# Redesigning a minibinder against bacterial arsenate reductase

The target is a bacterial glutaredoxin-dependent arsenate reductase, an enzyme that reduces arsenate to arsenite. Its site for this 94-residue minibinder is a largely polar surface of helices and loops, rich in arginine.

Target sequence: MKVTMYGIPNCDTIKKAKKWLSEQNVEFDFHDYRKQGVDSEMITQFCQALGWENVVNKRGTTFRQLSQEQKDGLNEQSAISLLVEQPAMIKRPILLVDGQYHLGFKADQYAAVFA

Starting binder sequence: MSKEEFIKNLIQGFDDNFMIDDGGNPYYKRISDFVLDAFTKIVAYLKENEKIDLDKMSELFDEIYSFIALYSKEKAKDFLIFKKNVLEELKKIQ

Backbone model:
Amino acid sequence: MKVTMYGIPNCDTIKKAKKWLSEQNVEFDFHDYRKQGVDSEMITQFCQALGWENVVNKRGTTFRQLSQEQKDGLNEQSAISLLVEQPAMIKRPILLVDGQYHLGFKADQYAAVFA
Amino acid sequence: MSKEEFIKNLIQGFDDNFMIDDGGNPYYKRISDFVLDAFTKIVAYLKENEKIDLDKMSELFDEIYSFIALYSKEKAKDFLIFKKNVLEELKKIQ
């Protein structure tokens, strides 16, 4: 079973997700958006699997800085471009387990994934 | 560093390190909302003013610090380091 978690390491939700995996003795690789970067292929894969509207993190200062025109004009292609430039707008964590993507962290959600 | 680059770095640092996961706790949700709104006002102040009053910036950061401290002492300590670094850089660019 191959497990990869994507995110930003100092995020509270990421710390909670890592702790849950460690407590369940699940080994995983961590992809740090800031240290390892993101590219359009990666973001496209997230959007295809999860839906671009679900992948966009609208909670945060980065999203608040978008103009109303940018917000109103969001579509899959413009979202991919924005997320490549602004990784803080990618919801986190994203978990890849045996080729399947999962969005966010809740303990019951992860328990179901690894059941 | 340009002011625009400074603001970009400021936003990145905040969103990467100081977003609060309330975990469904209504009290922590209220703290999270206040902190995000207060930080948004700091960004607006920086964008709307050519010369920035460092004492005013320090007061705005201290207000956020007080709310983060209600959530996490460890994050509050990290926020003071963040504040110091931001104010030092702001002093250099104006």

All structures and binding effects described here are computed, and none is measured.

In the starting model, binder helix 1 lies against target Ile8, Asn10, Arg34, Thr61 and Thr62, while helix 2 follows the target from Arg59 to Gln65. The binder's connecting loop and later helices reach target Asp12 and its neighbours. Each step makes a substitution in the parent, meaning the best design so far, and is compared with it.

## 1. Ser32Asp

Ser32Asp is predicted to diminish binding sharply. Ser32, in binder helix 2, hydrogen-bonds to target Arg59, and aspartate turns this into a salt bridge. Meanwhile, binder Thr40 loses its hydrogen bond to target Arg64. Binder Asp33 already pairs with Arg59, so another carboxylate beside it may cost more in repulsion and lost hydration than it returns. Ser32 stays.

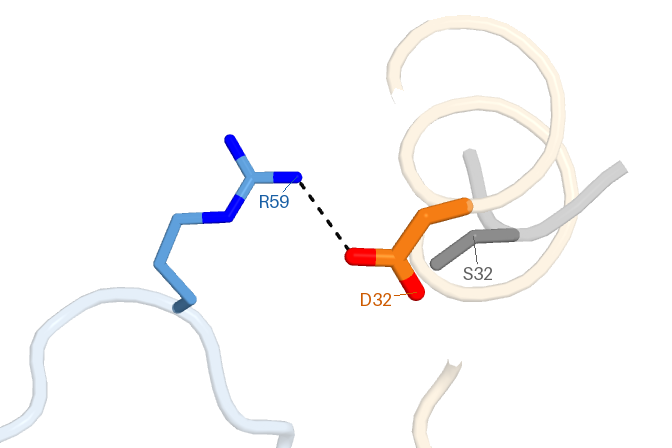
Ser32Asp beside target Arg59, with the old side chain in gray, the new one in orange and the target residue in blue. Throughout, dashed lines are the polar contacts of just the one model drawn; the description keeps to bonds found in a majority of the models.

## 2. Asp15Tyr

With Asp15Tyr, the modelled interaction gets much weaker. From binder helix 1, Asp15 hydrogen-bonds to both the backbone and the side chains of target Thr61 and Thr62. The tyrosine cannot be placed reliably, so its contacts are unknown. A bulky ring probably cannot stand in for a compact carboxylate here, and the substitution is dropped.

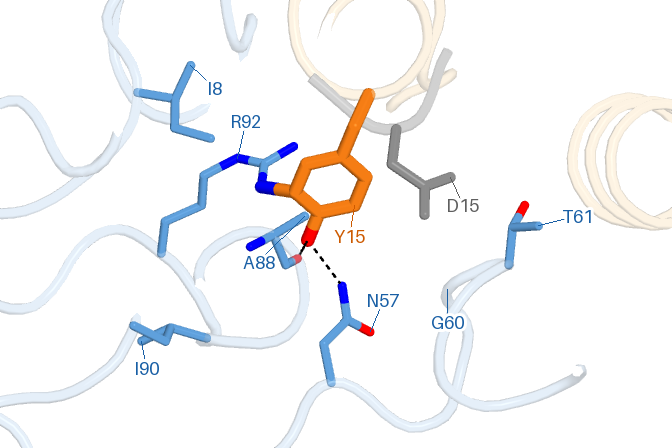
Asp15Tyr among target residues including Gly60, Thr61 and Arg92.

## 3. Ile11Phe

Predicted affinity decreases greatly with Ile11Phe. Ile11 in binder helix 1 rests against target Thr61, Thr62 and Gln65. Phenylalanine keeps these contacts and adds a backbone hydrogen bond to Thr61, but binder Leu36 leaves target Gly60 and binder Lys47 loses its hydrogen bond to Gln65. The larger ring may disturb how helix 2 sits. The parent keeps isoleucine.

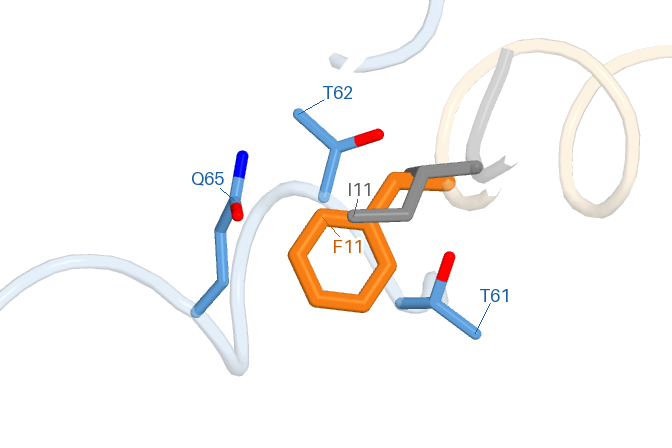
Ile11Phe with target Thr61, Thr62 and Gln65.

## 4. Asp16Ala

Asp16Ala is predicted to diminish binding. Asp16 in binder helix 1 touches target Ile8 and forms a salt bridge with target Arg34. Alanine contacts both but has no charge, and binder Gln12 also loses touch with Arg34. The charge pair likely helps hold that arginine in place, and Asp16 is retained.

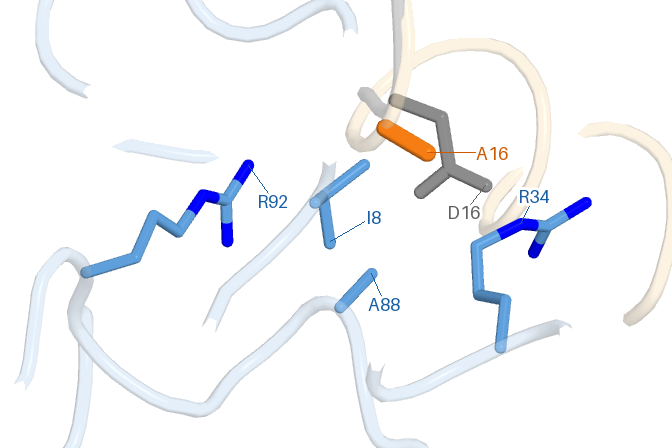
Asp16Ala with target Ile8, Arg34, Ala88 and Arg92.

## 5. Phe39His

Phe39His leaves predicted affinity about the same. Phe39 in binder helix 2 lies against target Thr61, and histidine preserves this contact while adding a hydrogen bond. Binder Lys75 also gains a hydrogen bond to the backbone of target Asn10. The cost of taking a polar ring out of water may cancel these gains. The parent is unchanged.

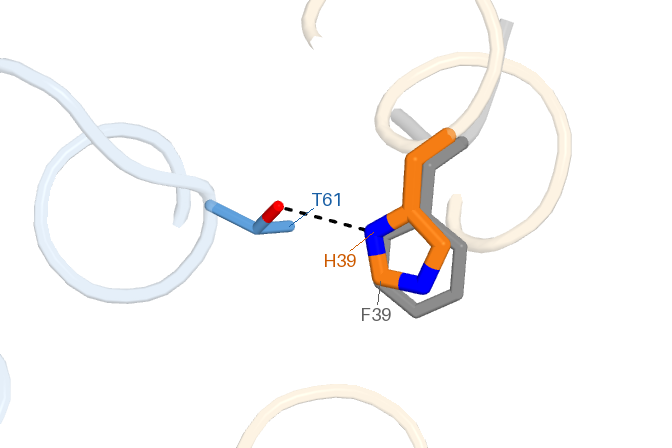
Phe39His next to target Thr61.

## 6. Phe39Met

The modelled interaction gets stronger with Phe39Met. Methionine only grazes target Thr61, where phenylalanine makes fuller contact. However, binder Val43 now meets target Gln65, and binder Lys75 bonds to the backbone of target Asn10. That bond also appears in step 5 without net benefit, so a likelier explanation is that the flexible side chain lets helix 2 settle. This design becomes the parent.

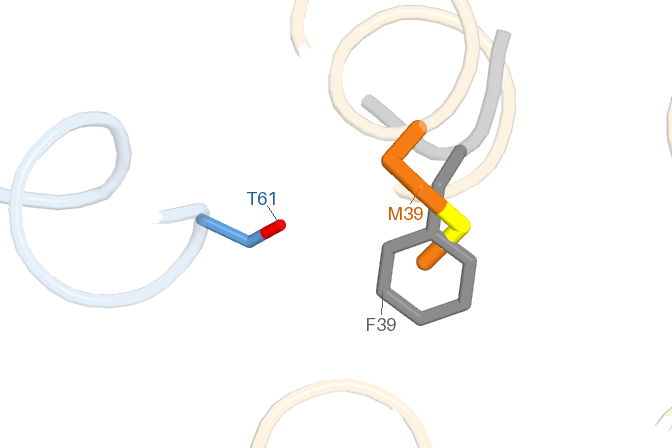
Phe39Met next to target Thr61.

## 7. Asp22Val

Asp22Val is predicted to boost binding. In the loop after binder helix 1, Asp22 has no lasting contact with the target, and valine just brushes target Arg59. Binder Met39 now sits more fully against target Thr61. These small changes do not clearly explain the gain, though the loop's shape could matter. Val22 is carried forward with Met39.

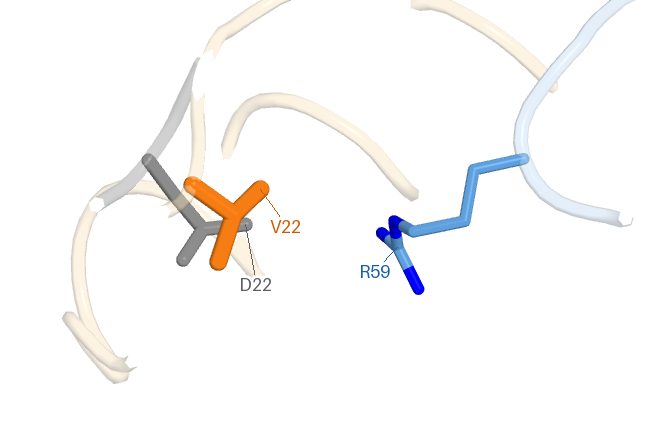
Asp22Val near target Arg59.

## 8. Asp15Ser

Predicted affinity decreases steeply with Asp15Ser. The binder's backbone hydrogen bond to target Arg92 survives, but the bonds to target Thr61 and Thr62 vanish, along with packing against Gly60 and Thr61. Binder Ile11 also parts from Thr62. Serine is polar, yet apparently too short or too weak an acceptor to replace the carboxylate. Aspartate stays.

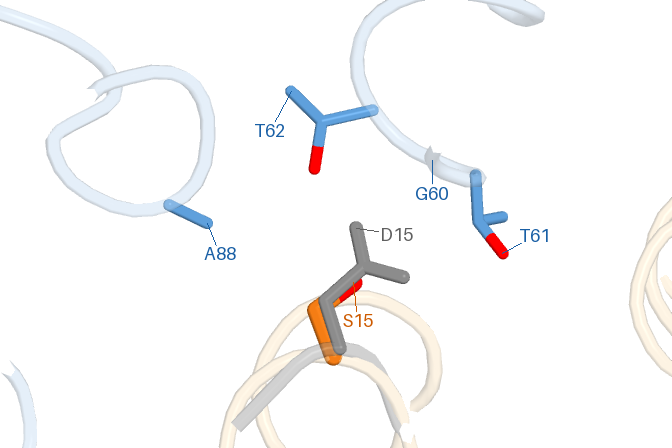
Asp15Ser with target Gly60, Thr61, Thr62 and Ala88.

## 9. Thr40Asp

With Thr40Asp, predicted affinity increases. In this parent, Thr40 of binder helix 2 hardly reaches target Arg64. Aspartate forms a salt bridge with it, and binder Leu36 gains contact with the same arginine. This seems to outweigh the loss of binder Ile11's contact with target Gln65 and of binder Asp15's bond to the target Thr61 side chain. Asp40 joins the parent.

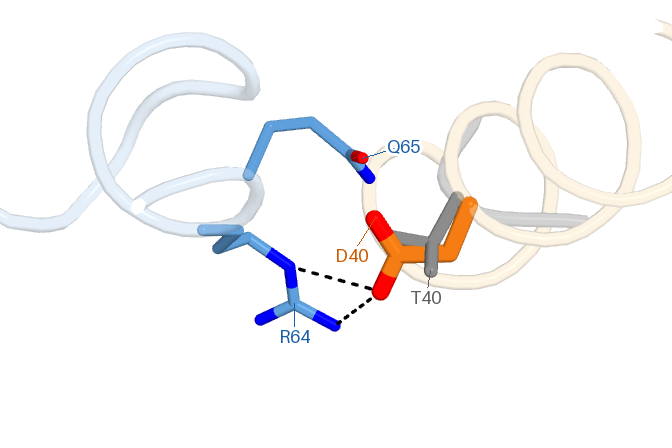
Thr40Asp with target Arg64 and Gln65.

## 10. Gln12Trp

Gln12Trp makes the modelled interaction weaker. Gln12 in binder helix 1 leans on target Arg34. Tryptophan does too, and it also touches and hydrogen-bonds to target Gln86. The added contacts do not account for the decline, and the parent keeps glutamine.

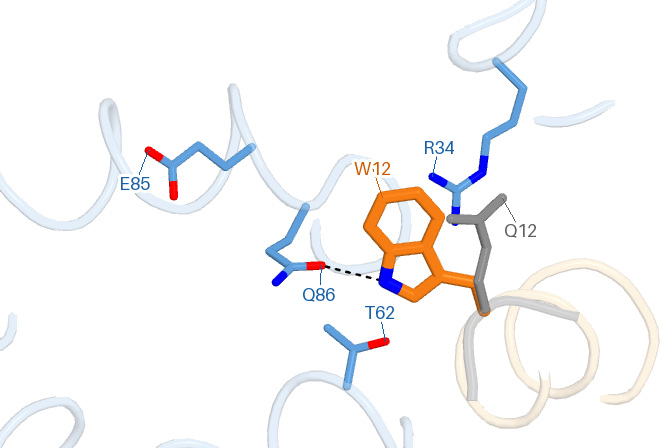
Gln12Trp with target Arg34, Thr62, Glu85 and Gln86.

## 11. Tyr28Leu

Predicted binding is essentially unchanged by Tyr28Leu. Neither residue at this position in binder helix 2 makes persistent contact with the target, which probably explains the tolerance. Elsewhere, binder Val22 settles against target Arg59, while binder Asp21 loses its salt bridge to target Lys16. The substitution is not kept.

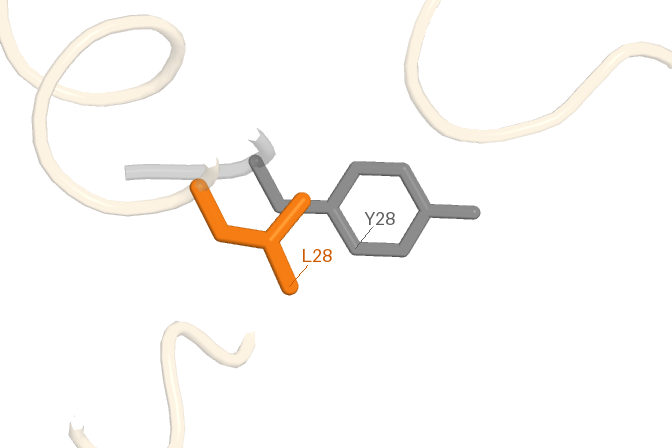
Tyr28Leu, with no target residue near enough to be shown.

## 12. Asp16Tyr

Asp16Tyr is predicted to diminish binding substantially. Tyrosine lies against target Ile8, Arg34 and Ala88, and binder Ile11 and Met19 gain contacts too. As with alanine, however, both the salt bridge to Arg34 and binder Gln12's contact with it are lost. Extra packing appears to be a poor trade for the negative charge, and Asp16 remains.

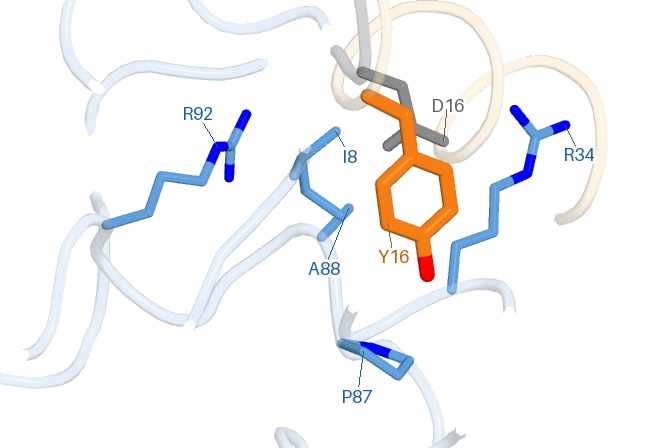
Asp16Tyr among target residues including Ile8, Arg34 and Ala88.

## 13. Lys47Arg

The modelled interaction holds roughly steady with Lys47Arg. Either long, basic side chain hydrogen-bonds from binder helix 2 to target Gln65, so they seem interchangeable here. A new hydrogen bond from binder Asp40 to Gln65 brings no evident advantage, and the parent retains lysine.

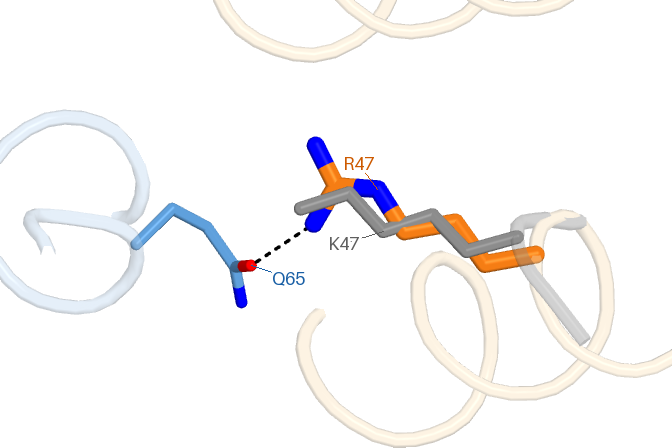
Lys47Arg beside target Gln65.

## 14. Asp40Trp

Asp40Trp brings a large decrease in predicted affinity. Tryptophan rests on target Arg64 but cannot form aspartate's salt bridge, and binder Val43 loses contact with target Gln65. Binder Asp15 regains its bond to the target Thr61 side chain, which does not compensate. Together with step 9, this suggests that a compact acid suits the position. Asp40 stays.

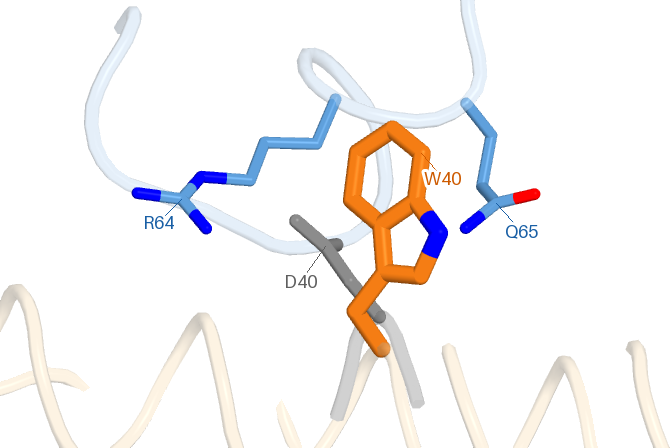
Asp40Trp with target Arg64 and Gln65.

## 15. Asp15Gly

With Asp15Gly, the modelled interaction gets far weaker. As with serine, only the backbone hydrogen bond to target Arg92 remains, and the contacts with target Gly60, Thr61 and Thr62 disappear. Glycine may also loosen the helix, but the missing carboxylate is the likely cause common to all the replacements here. The parent stands.

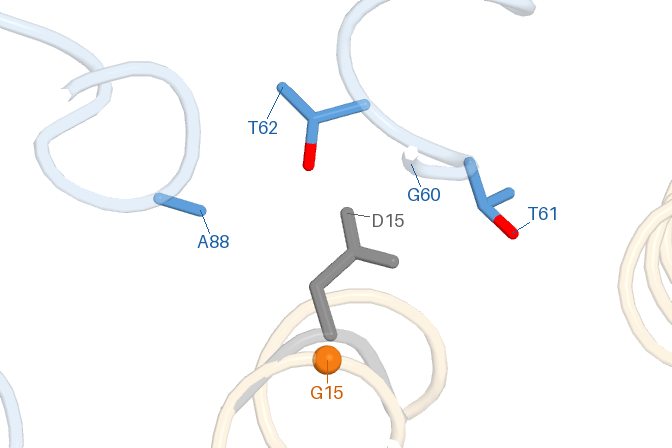
Asp15Gly with target Gly60, Thr61, Thr62 and Ala88.

## 16. Val43Ile

Val43Ile has little effect on predicted binding. Both branched side chains in binder helix 2 sit against target Gln65, and the extra carbon finds no new partner. There seems to be room for it but no reward, and valine is kept.

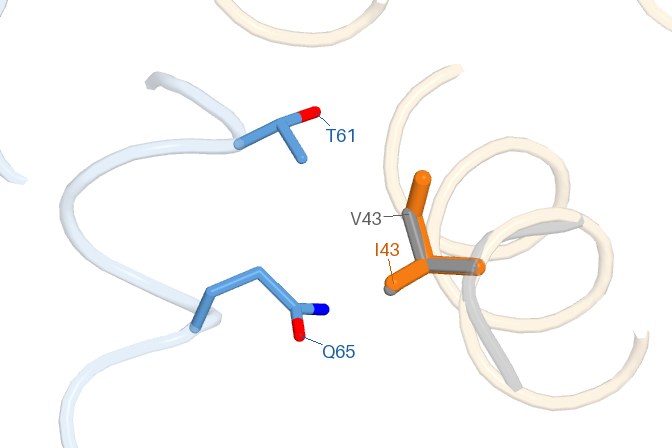
Val43Ile with target Thr61 and Gln65.

## 17. Met39His

Met39His is predicted to diminish binding greatly, so methionine stays. Both residues contact target Thr61, and binder Ile11 and Asp15 even gain contacts, so the contacts alone do not explain the drop. Histidine here lacks the hydrogen bond it makes in step 5, which may leave its polar ring unsatisfied. It is also being compared with methionine, already favored over phenylalanine, in a parent that has changed elsewhere.

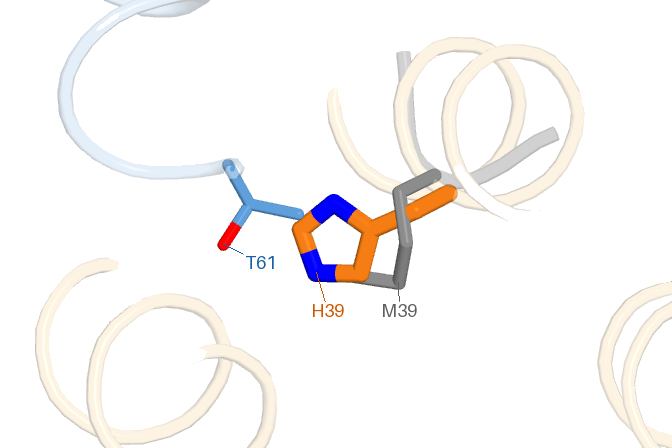
Met39His next to target Thr61.

## The resulting design

The best design is the one from step 9, Asp22Val + Phe39Met + Thr40Asp. Its predicted binding is much stronger than that of the starting binder, and its interface is modelled with confidence.

Final binder sequence: MSKEEFIKNLIQGFDDNFMIDVGGNPYYKRISDFVLDAMDKIVAYLKENEKIDLDKMSELFDEIYSFIALYSKEKAKDFLIFKKNVLEELKKIQ

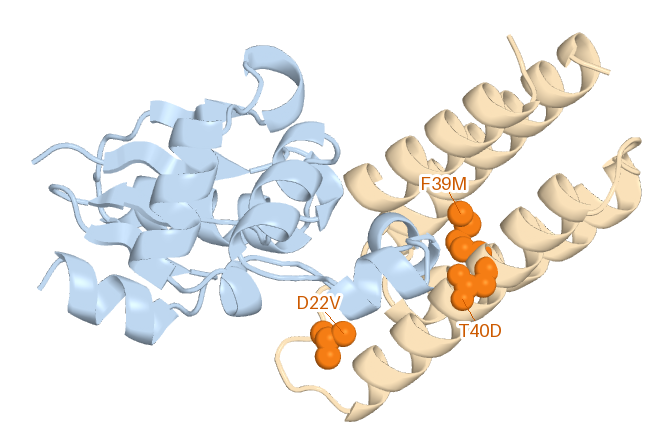
The whole final complex, with the target in pale blue, the binder in pale orange and the side chains that differ from the start as orange spheres.

## What this target wants from a binder

The predictions favor aspartates at particular binder positions: Asp15 to hydrogen-bond with target Thr61 and Thr62, Asp16 to pair with target Arg34, and Asp40 to pair with target Arg64. Acid is not favored beside every arginine, since neutral serine is preferred at binder position 32, facing target Arg59.

Around target Thr61, the models prefer nonaromatic, hydrophobic binder residues, namely Ile11 and Met39. Valine is favored over aspartate at loop position 22, for reasons that remain unclear. Binder positions 28, 43 and 47 tolerate the substitutions tried without gaining from them.

The predictions argue against removing the carboxylates at binder positions 15, 16 and 40, placing large aromatic rings at 11, 12, 15, 16 or 40, and exchanging Met39 for histidine. Several of these changes add contacts while lowering predicted affinity, so a new contact is best weighed against what it displaces.